The starting design is a 94-residue minibinder that lays two helices against a cupin domain-containing protein from Marinomonas, mostly along a helical stretch near the start of the target's sequence.

Target sequence: MIKIEEPTVLQLEEVKAWEIWEKEPITYSHYYDKNESFYFLQGVAEIELKDGDTYTVKAGDFVTISAGSQTTWVIKETVRKHFLFF

Starting design: NESEERFERALRFIRNKLRIVVRVLRIARREGLDPREVFKRFARILREQLERREGRIVPSDAQRRRVTRLFIEAARRAGLPVDDAYIFAYDLFQ

Predicted starting complex, target first:
């Protein structure tokens, strides 16, 4: 499961305590053995789930991907994001 | 030495993150959320981040006291009982 939302004021402050990740355009697969929440500061990515559903994530989006998800990430524009695995 | 340098890096990291946490707690209180649960969540996040960054640290008693003072200061600034700060500071290096 993937959920994309506009962050609340509280979420915007909370993410500042999380680590930063940056990645240039690339395509890769990732299996989630933990949940991940992240907030895009910059960039554009498409996330494809195993069942073929595809989601576009852009700067300003707050996203949560559930543990057990098999994904393929297509980073279109260099991503900078706050992230937390939990 | 290397061990002392690791602890000083850890202490700076902890101090910087606690400044953000105090701001989060102030927003959470305005929104009616339980700031104790928020503080607990961030203490766990901090522990995990620190372990990834510096590995396992076994602090001396003096080093533990320095960390505890930071947590007490954060709790006081956030309007939380200091009892929670002692618990969270102790758990950080477990």
């Amino acid at each position: 499961m993937i959920k994309i939302e506009e962050p609340t004021v509280l979420q915007l402050e909370e993410v500042k305590a999380w680590e930063i990740w940056e990645k240039e355009p690339i395509t890769y697969s990732h299996y989630y053995d933990k949940n991940e929440s992240f907030y895009f500061l910059q960039g554009v990515a498409e996330i494809e789930l195993k069942d073929g559903d595809t989601y576009t994530v852009k700067a300003g989006d707050f996203v949560t991907i559930s543990a057990g998800s098999q994904t393929t990430w297509v980073i279109k524009e260099t991503v900078r994001k706050h992230f937390l695995f939990f | 030495n290397e061990s002392e340098e690791r602890f000083e890096r850890a202490l700076r990291f902890i101090r910087n993150k606690l400044r953000i946490v105090v701001r989060v707690l102030r927003i959470a209180r305005r929104e009616g959320l339980d700031p104790r649960e928020v503080f607990k969540r961030f203490a766990r996040i901090l522990r995990e981040q620190l372990e990834r960054r510096e590995g396992r640290i076994v602090p001396s008693d003096a080093q533990r006291r320095r960390v505890t003072r930071l947590f007490i200061e954060a709790a006081r600034r956030a309007g939380l009982p200091v009892d929670d700060a002692y618990i969270f500071a102790y758990d950080l290096f477990q």

On the binder's first helix, Lys17 rests on target Ala17 and hydrogen-bonds to its backbone. Binder Ile20, Val24 and Ile27 form a hydrophobic ridge across target Leu10, Glu13, Glu14, Lys16 and Ala17. Binder Arg23 makes a salt bridge with target Glu13, close to the like charge of target Lys16.

From the second helix, Arg41 and Arg52 pair with target Glu14 and Glu19, respectively. Binder Phe42 lies against target Glu14 and Ala17, binder Ile45 meets target Leu84, and binder Gln49 leans on target Glu19 while hydrogen-bonding to the backbone of target Ala17.

All structures here, and every gain or loss in binding, are computed predictions that no experiment has checked. Each design edits the best binder so far, called the parent.

What happens when Arg26, on the first helix, changes to Glu?

Result: Predicted affinity is far lower. Arg26 has no consistent contact with the target, yet the variant cannot be placed reliably. Contacts do not explain this, though added negative charge may suit an acidic site poorly.

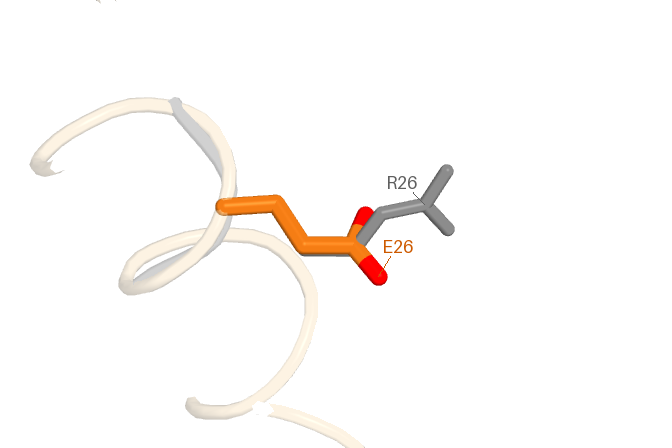
Arg26 to Glu laid onto the parent's pose, with the old side chain gray and the new one orange; target residues, blue in close-ups, are too distant to be drawn here. These views use one predicted model apiece and draw its polar contacts as dashes; a bond that most other predictions lack is treated as absent in the text.

How does the design respond to Ile27 to Phe?

Result: The modelled interface deteriorates sharply. Ile27 fits against target Leu10 and Glu13, whereas the Phe variant finds no convincing binding mode. Both residues are hydrophobic, so the ring's size or shape is the likely problem.

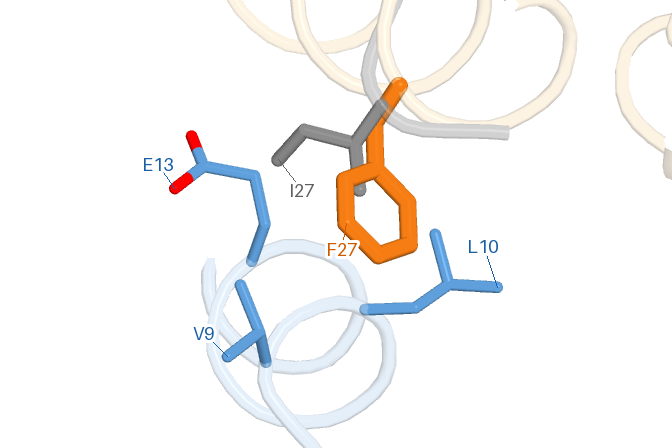
Ile27 to Phe on the parent's pose, with target Val9, Leu10 and Glu13.

What does reversing a charge with Lys17 to Glu do?

Result: This is a much poorer predicted binder, with no dependable position on the target. Lys can donate a hydrogen bond to the backbone of target Ala17. The Glu side chain cannot, and the site's acids may also repel it.

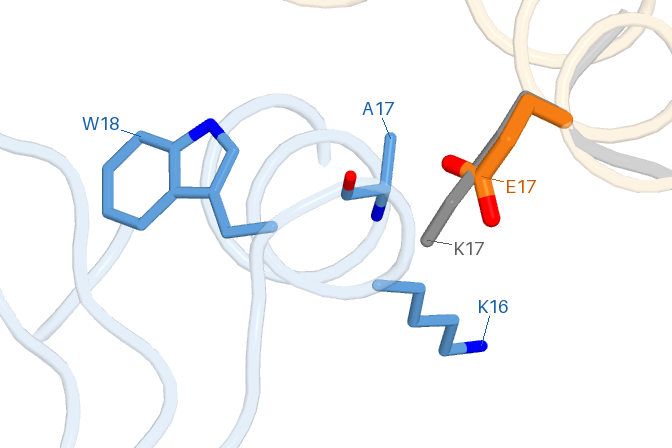
Lys17 to Glu overlaid on the parent, with target Lys16, Ala17 and Trp18.

What about Lys17 to Arg together with Pro35 to Leu?

Result: Predicted affinity is higher, and both edits pass into the new parent. Arg17 keeps the positive charge, the packing and the backbone hydrogen bond at target Ala17. Binder position 35 makes no lasting target contact before or after, although replacing proline might steady the second helix. The contacts show no clear cause, and neither edit can be credited alone.

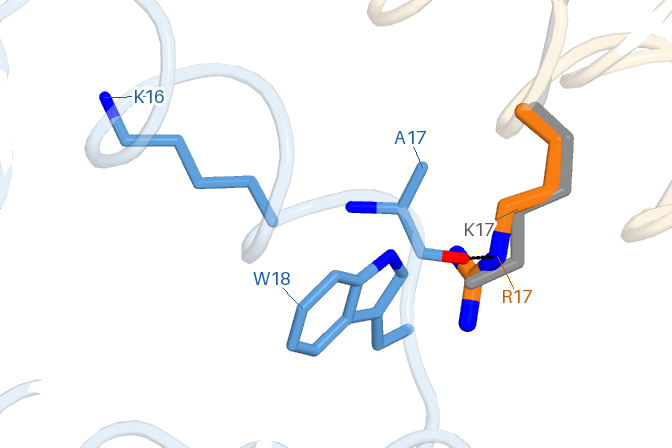
Lys17 to Arg, with target Lys16, Ala17 and Trp18.

How do Arg17 to Pro and Leu33 to Ile fare together?

Result: The design is a far poorer predicted binder, and its placement is uncertain. Proline cannot supply Arg17's hydrogen bond to target Ala17 and may distort the first helix. Leu33, in the binder's loop, only grazes target Leu10, but its edit could contribute too.

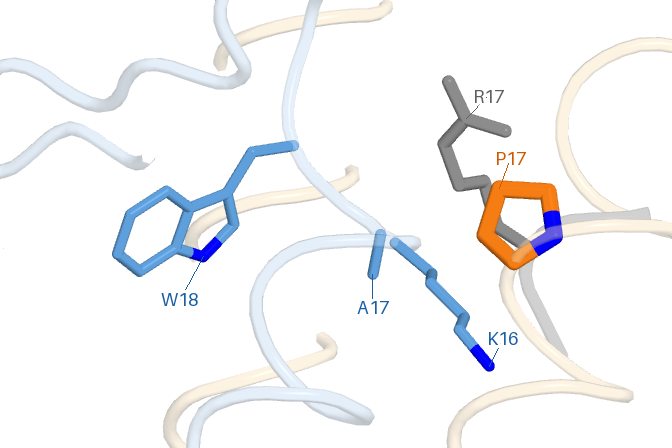
Arg17 to Pro on the parent's pose, with target Lys16, Ala17 and Trp18.

What follows from Glu31 to Gln, near the end of the first helix?

Result: Predicted affinity is lower. The edit trades an acid for a neutral amide of similar size, and both just brush target Leu10. The contacts leave the loss unexplained.

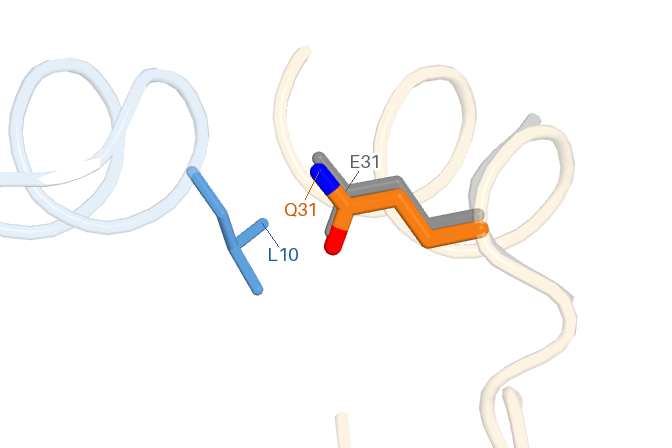
Glu31 to Gln beside target Leu10.

How does Arg23 to Trp affect the complex?

Result: The modelled interface deteriorates greatly, leaving no well-defined complex. Arg23 lies along target Glu13 and pairs with its charge. Tryptophan offers plenty of surface but cannot make the salt bridge that this position probably needs.

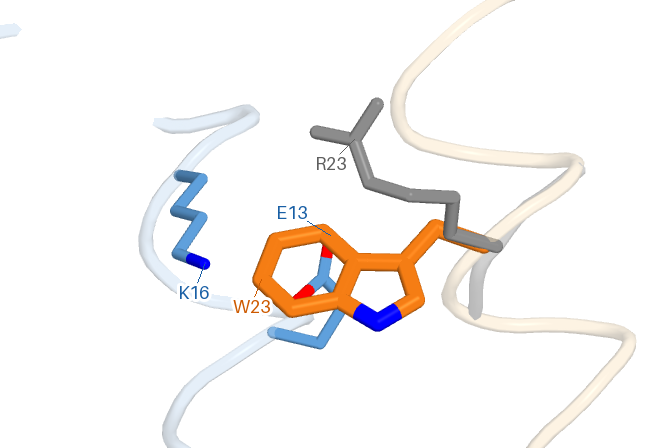
Arg23 to Trp superimposed on the parent, with target Glu13 and Lys16.

What if Glu31 to Tyr is combined with Phe42 to Arg?

Result: Predicted affinity is much lower, and the binder has no settled position. Phe42's ring covers target Glu14 and Ala17, packing that a flexible, charged Arg may not reproduce even beside an acid. Glu31, at the fringe near target Leu10, changes too, so the effects cannot be separated.

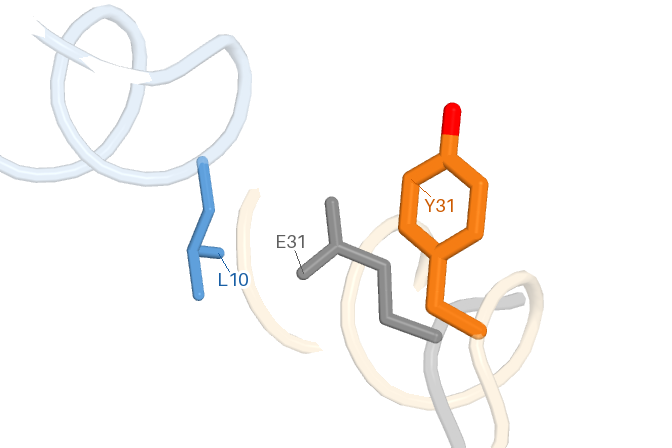
Glu31 to Tyr on the parent's pose, beside target Leu10.

What comes of Ala28 to Phe on the first helix?

Result: A much poorer predicted binder emerges. Ala28 makes only glancing contact with target Leu10, and where the Phe variant would sit is unclear. There may be too little room for a ring here.

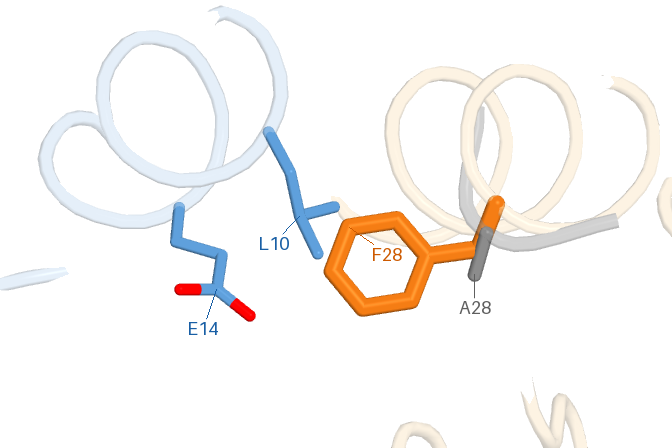
Ala28 to Phe overlaid on the parent, with target Leu10 and Glu14.

Where do Ile27 to Met and Leu33 to Tyr take the design?

Result: The modelled interface deteriorates badly, with no reliable arrangement remaining. In the parent, Ile27 presses on target Leu10 and Glu13, while Leu33 skims that same leucine. Flexible Met may fit less snugly than branched Ile, or Tyr may crowd the loop.

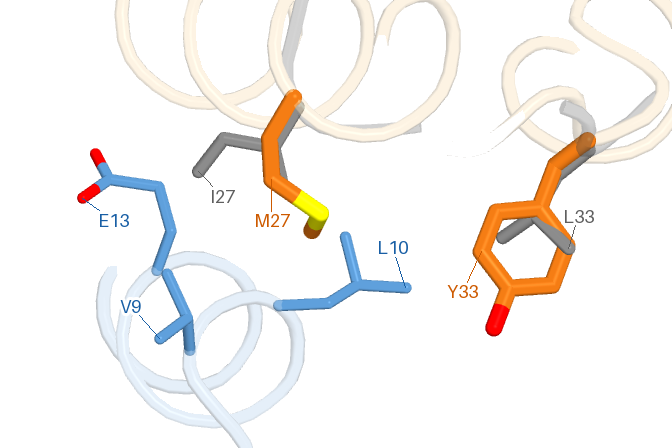
Ile27 to Met and Leu33 to Tyr on the parent's pose, with target Val9, Leu10 and Glu13.

What is the effect of Arg52 to Glu on the second helix?

Result: Predicted affinity is far lower. Arg52 forms a salt bridge with Glu19 on a target strand. The edit would put acid against acid, which plausibly explains why the variant lacks a clear binding mode.

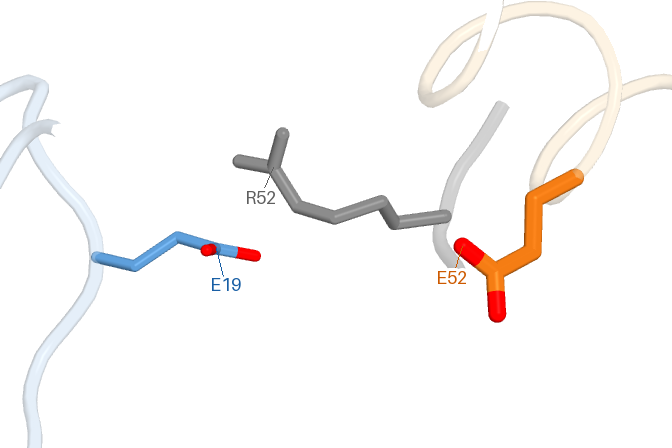
Arg52 to Glu, with target Glu19.

How does Arg23 to Glu, on the first helix, turn out?

Result: This design is a far poorer predicted binder and cannot be placed reliably. Arg23's attraction to target Glu13 presumably turns into repulsion.

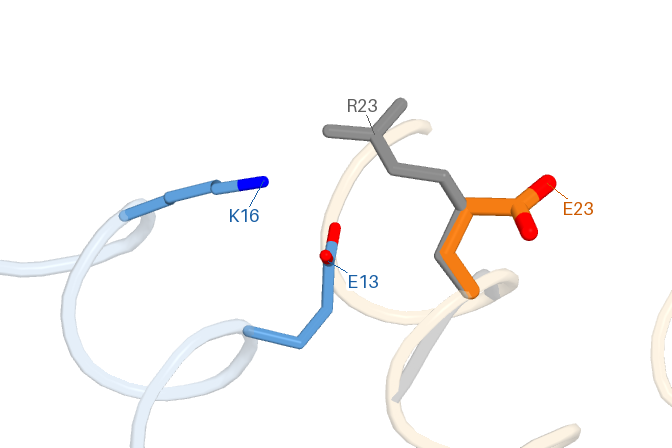
Arg23 to Glu laid over the parent, with target Glu13 and Lys16.

How does Glu31 to Val play out?

Result: The modelled interface deteriorates severely, and the binder's position becomes uncertain. Glu31's faint contact with target Leu10 hardly accounts for that. Valine branches close to the backbone and may weaken the end of the helix.

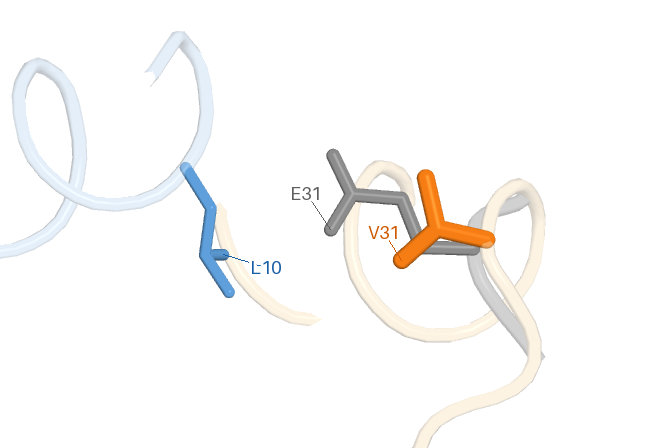
Glu31 to Val on the parent's pose, near target Leu10.

What does Arg23 to Met bring?

Result: Predicted affinity is much lower, with no trustworthy fit to the target. Methionine is long and flexible enough to mimic some of arginine's packing against target Glu13, but it is neutral. Together with the Trp and Glu variants, this suggests that the positive charge itself matters.

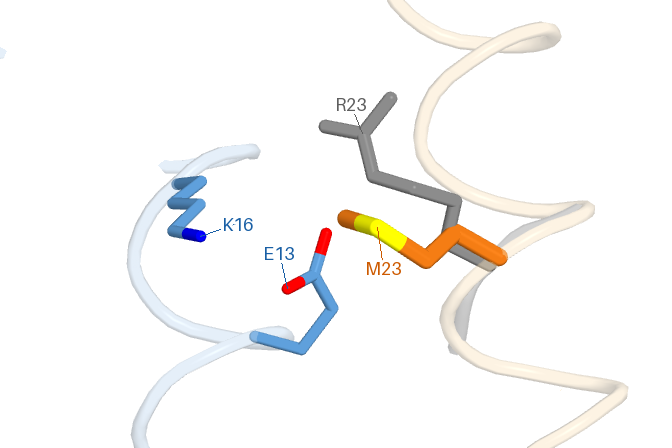
Arg23 to Met overlaid on the parent, with target Glu13 and Lys16.

What happens with Glu31 to Asp, which keeps the charge on a shorter side chain?

Result: The design is a much poorer predicted binder. The light touch on target Leu10 fades, and elsewhere binder Gln49 loses its hydrogen bond to the backbone of target Ala17. Asp is less suited to helices than Glu and may shift how the binder sits.

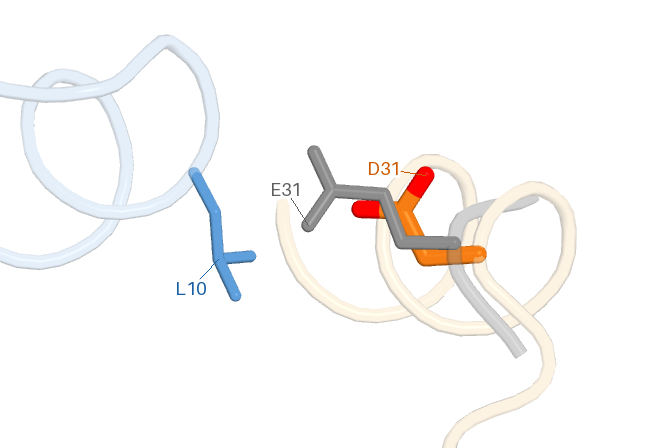
Glu31 to Asp, with target Leu10.

What do Leu33 to Met and Phe42 to Leu do as a pair?

Result: The modelled interface deteriorates sharply, and no clear placement emerges. Leucine is hydrophobic but lacks the flat ring that Phe42 sets against target Glu14 and Ala17, so it may cover them less well. Binder Leu33 scarcely reaches target Leu10, but its edit may share in the loss.

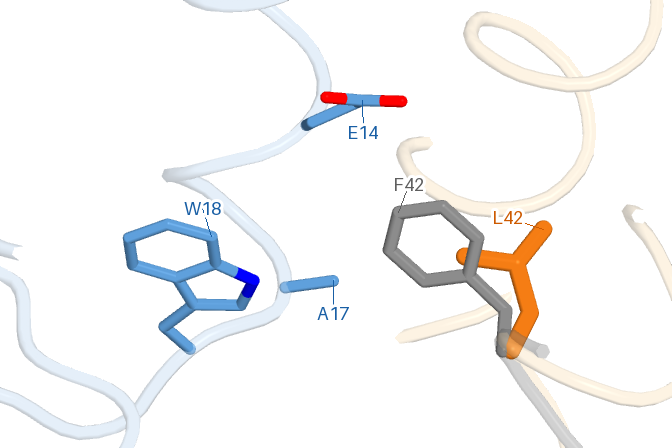
Phe42 to Leu on the parent's pose, with target Glu14, Ala17 and Trp18.

How does Glu31 to Ile compare with the parent?

Result: Predicted affinity is far lower. Where Glu31 lightly meets target Leu10, the more hydrophobic Ile gives no convincing complex. Since Gln costs less than Val, Asp or Ile, this position may prefer a long, polar, helix-friendly side chain.

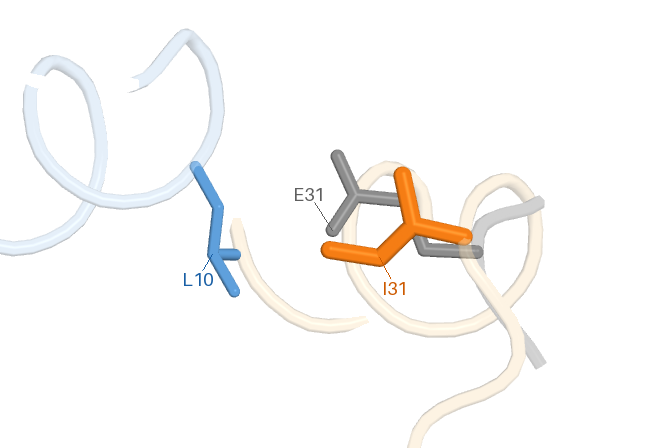
Glu31 to Ile superimposed on the parent, beside target Leu10.

What about Ala28 to Tyr?

Result: The modelled interface deteriorates steeply. Alanine sits just within reach of target Leu10, and with Tyr, as with Phe, no dependable placement is found. Bulk is the likely shared cause.

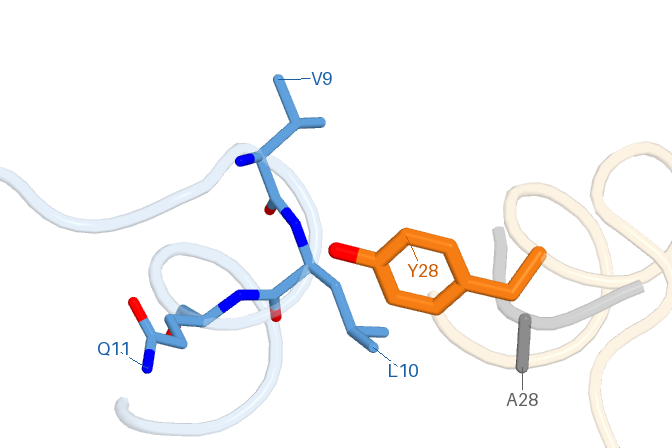
Ala28 to Tyr overlaid on the parent, with target Val9, Leu10 and Gln11.

What follows from Phe42 to Tyr on the second helix?

Result: The design is a better predicted binder, and the edit is kept. Tyr42 lies against target Glu14 and Ala17 as Phe did, and adds hydrogen bonds to target Glu14 and to Trp18 in a target loop. The gain probably comes from the new hydroxyl, which finds polar partners while the ring preserves the packing.

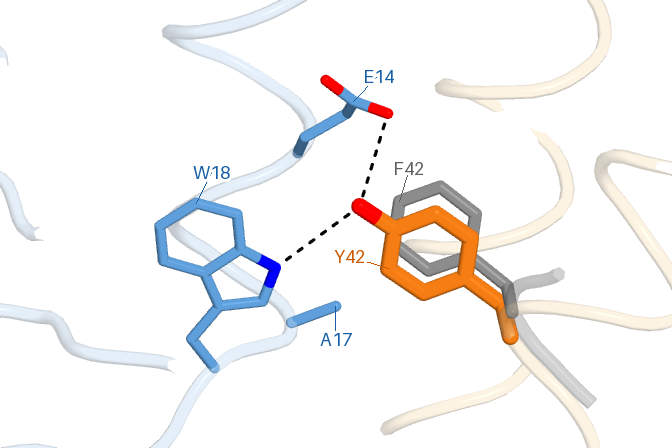
Phe42 to Tyr, with target Glu14, Ala17 and Trp18.

That design is the best overall. It carries Lys17 to Arg, Pro35 to Leu and Phe42 to Tyr, and it is a far better predicted binder than the starting design, with a confidently modelled interface. In this complex, binder Ile27 also reaches target Val9, while binder Arg17 still rests on target Ala17 but no longer shows the backbone hydrogen bond.

Final design: NESEERFERALRFIRNRLRIVVRVLRIARREGLDLREVFKRYARILREQLERREGRIVPSDAQRRRVTRLFIEAARRAGLPVDDAYIFAYDLFQ

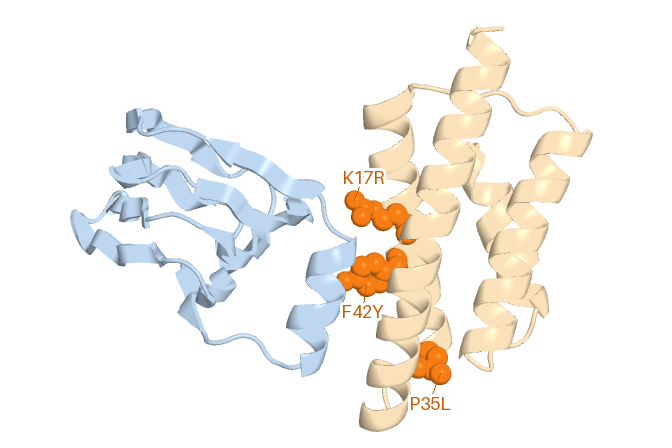
The whole final complex, with the target pale blue, the binder pale orange and the side chains that differ from the start as orange spheres.

For this target, the predictions favor a binder that meets three acids with positive charges: Arg23, Arg41 and Arg52 opposite target Glu13, Glu14 and Glu19. Between them, the best design sets the branched hydrophobic side chains of Ile20, Val24 and Ile27 along the target's helical stretch, and Ile45 against target Leu84. Around target Ala17, it has a long, basic residue at binder position 17, a hydrogen-bond donor in Gln49, and an aromatic ring at position 42, where Tyr is favored over Phe. Binder positions 20, 24, 41, 45 and 49 are never edited, so their roles rest on modelled contacts alone.

The predictions argue against Glu at binder positions 17, 23, 26 and 52, against giving up the charge at 23, and against aromatic rings at 27 or 28. They also favor keeping Glu31, since every replacement tried there lowers predicted affinity even though that residue hardly meets the target.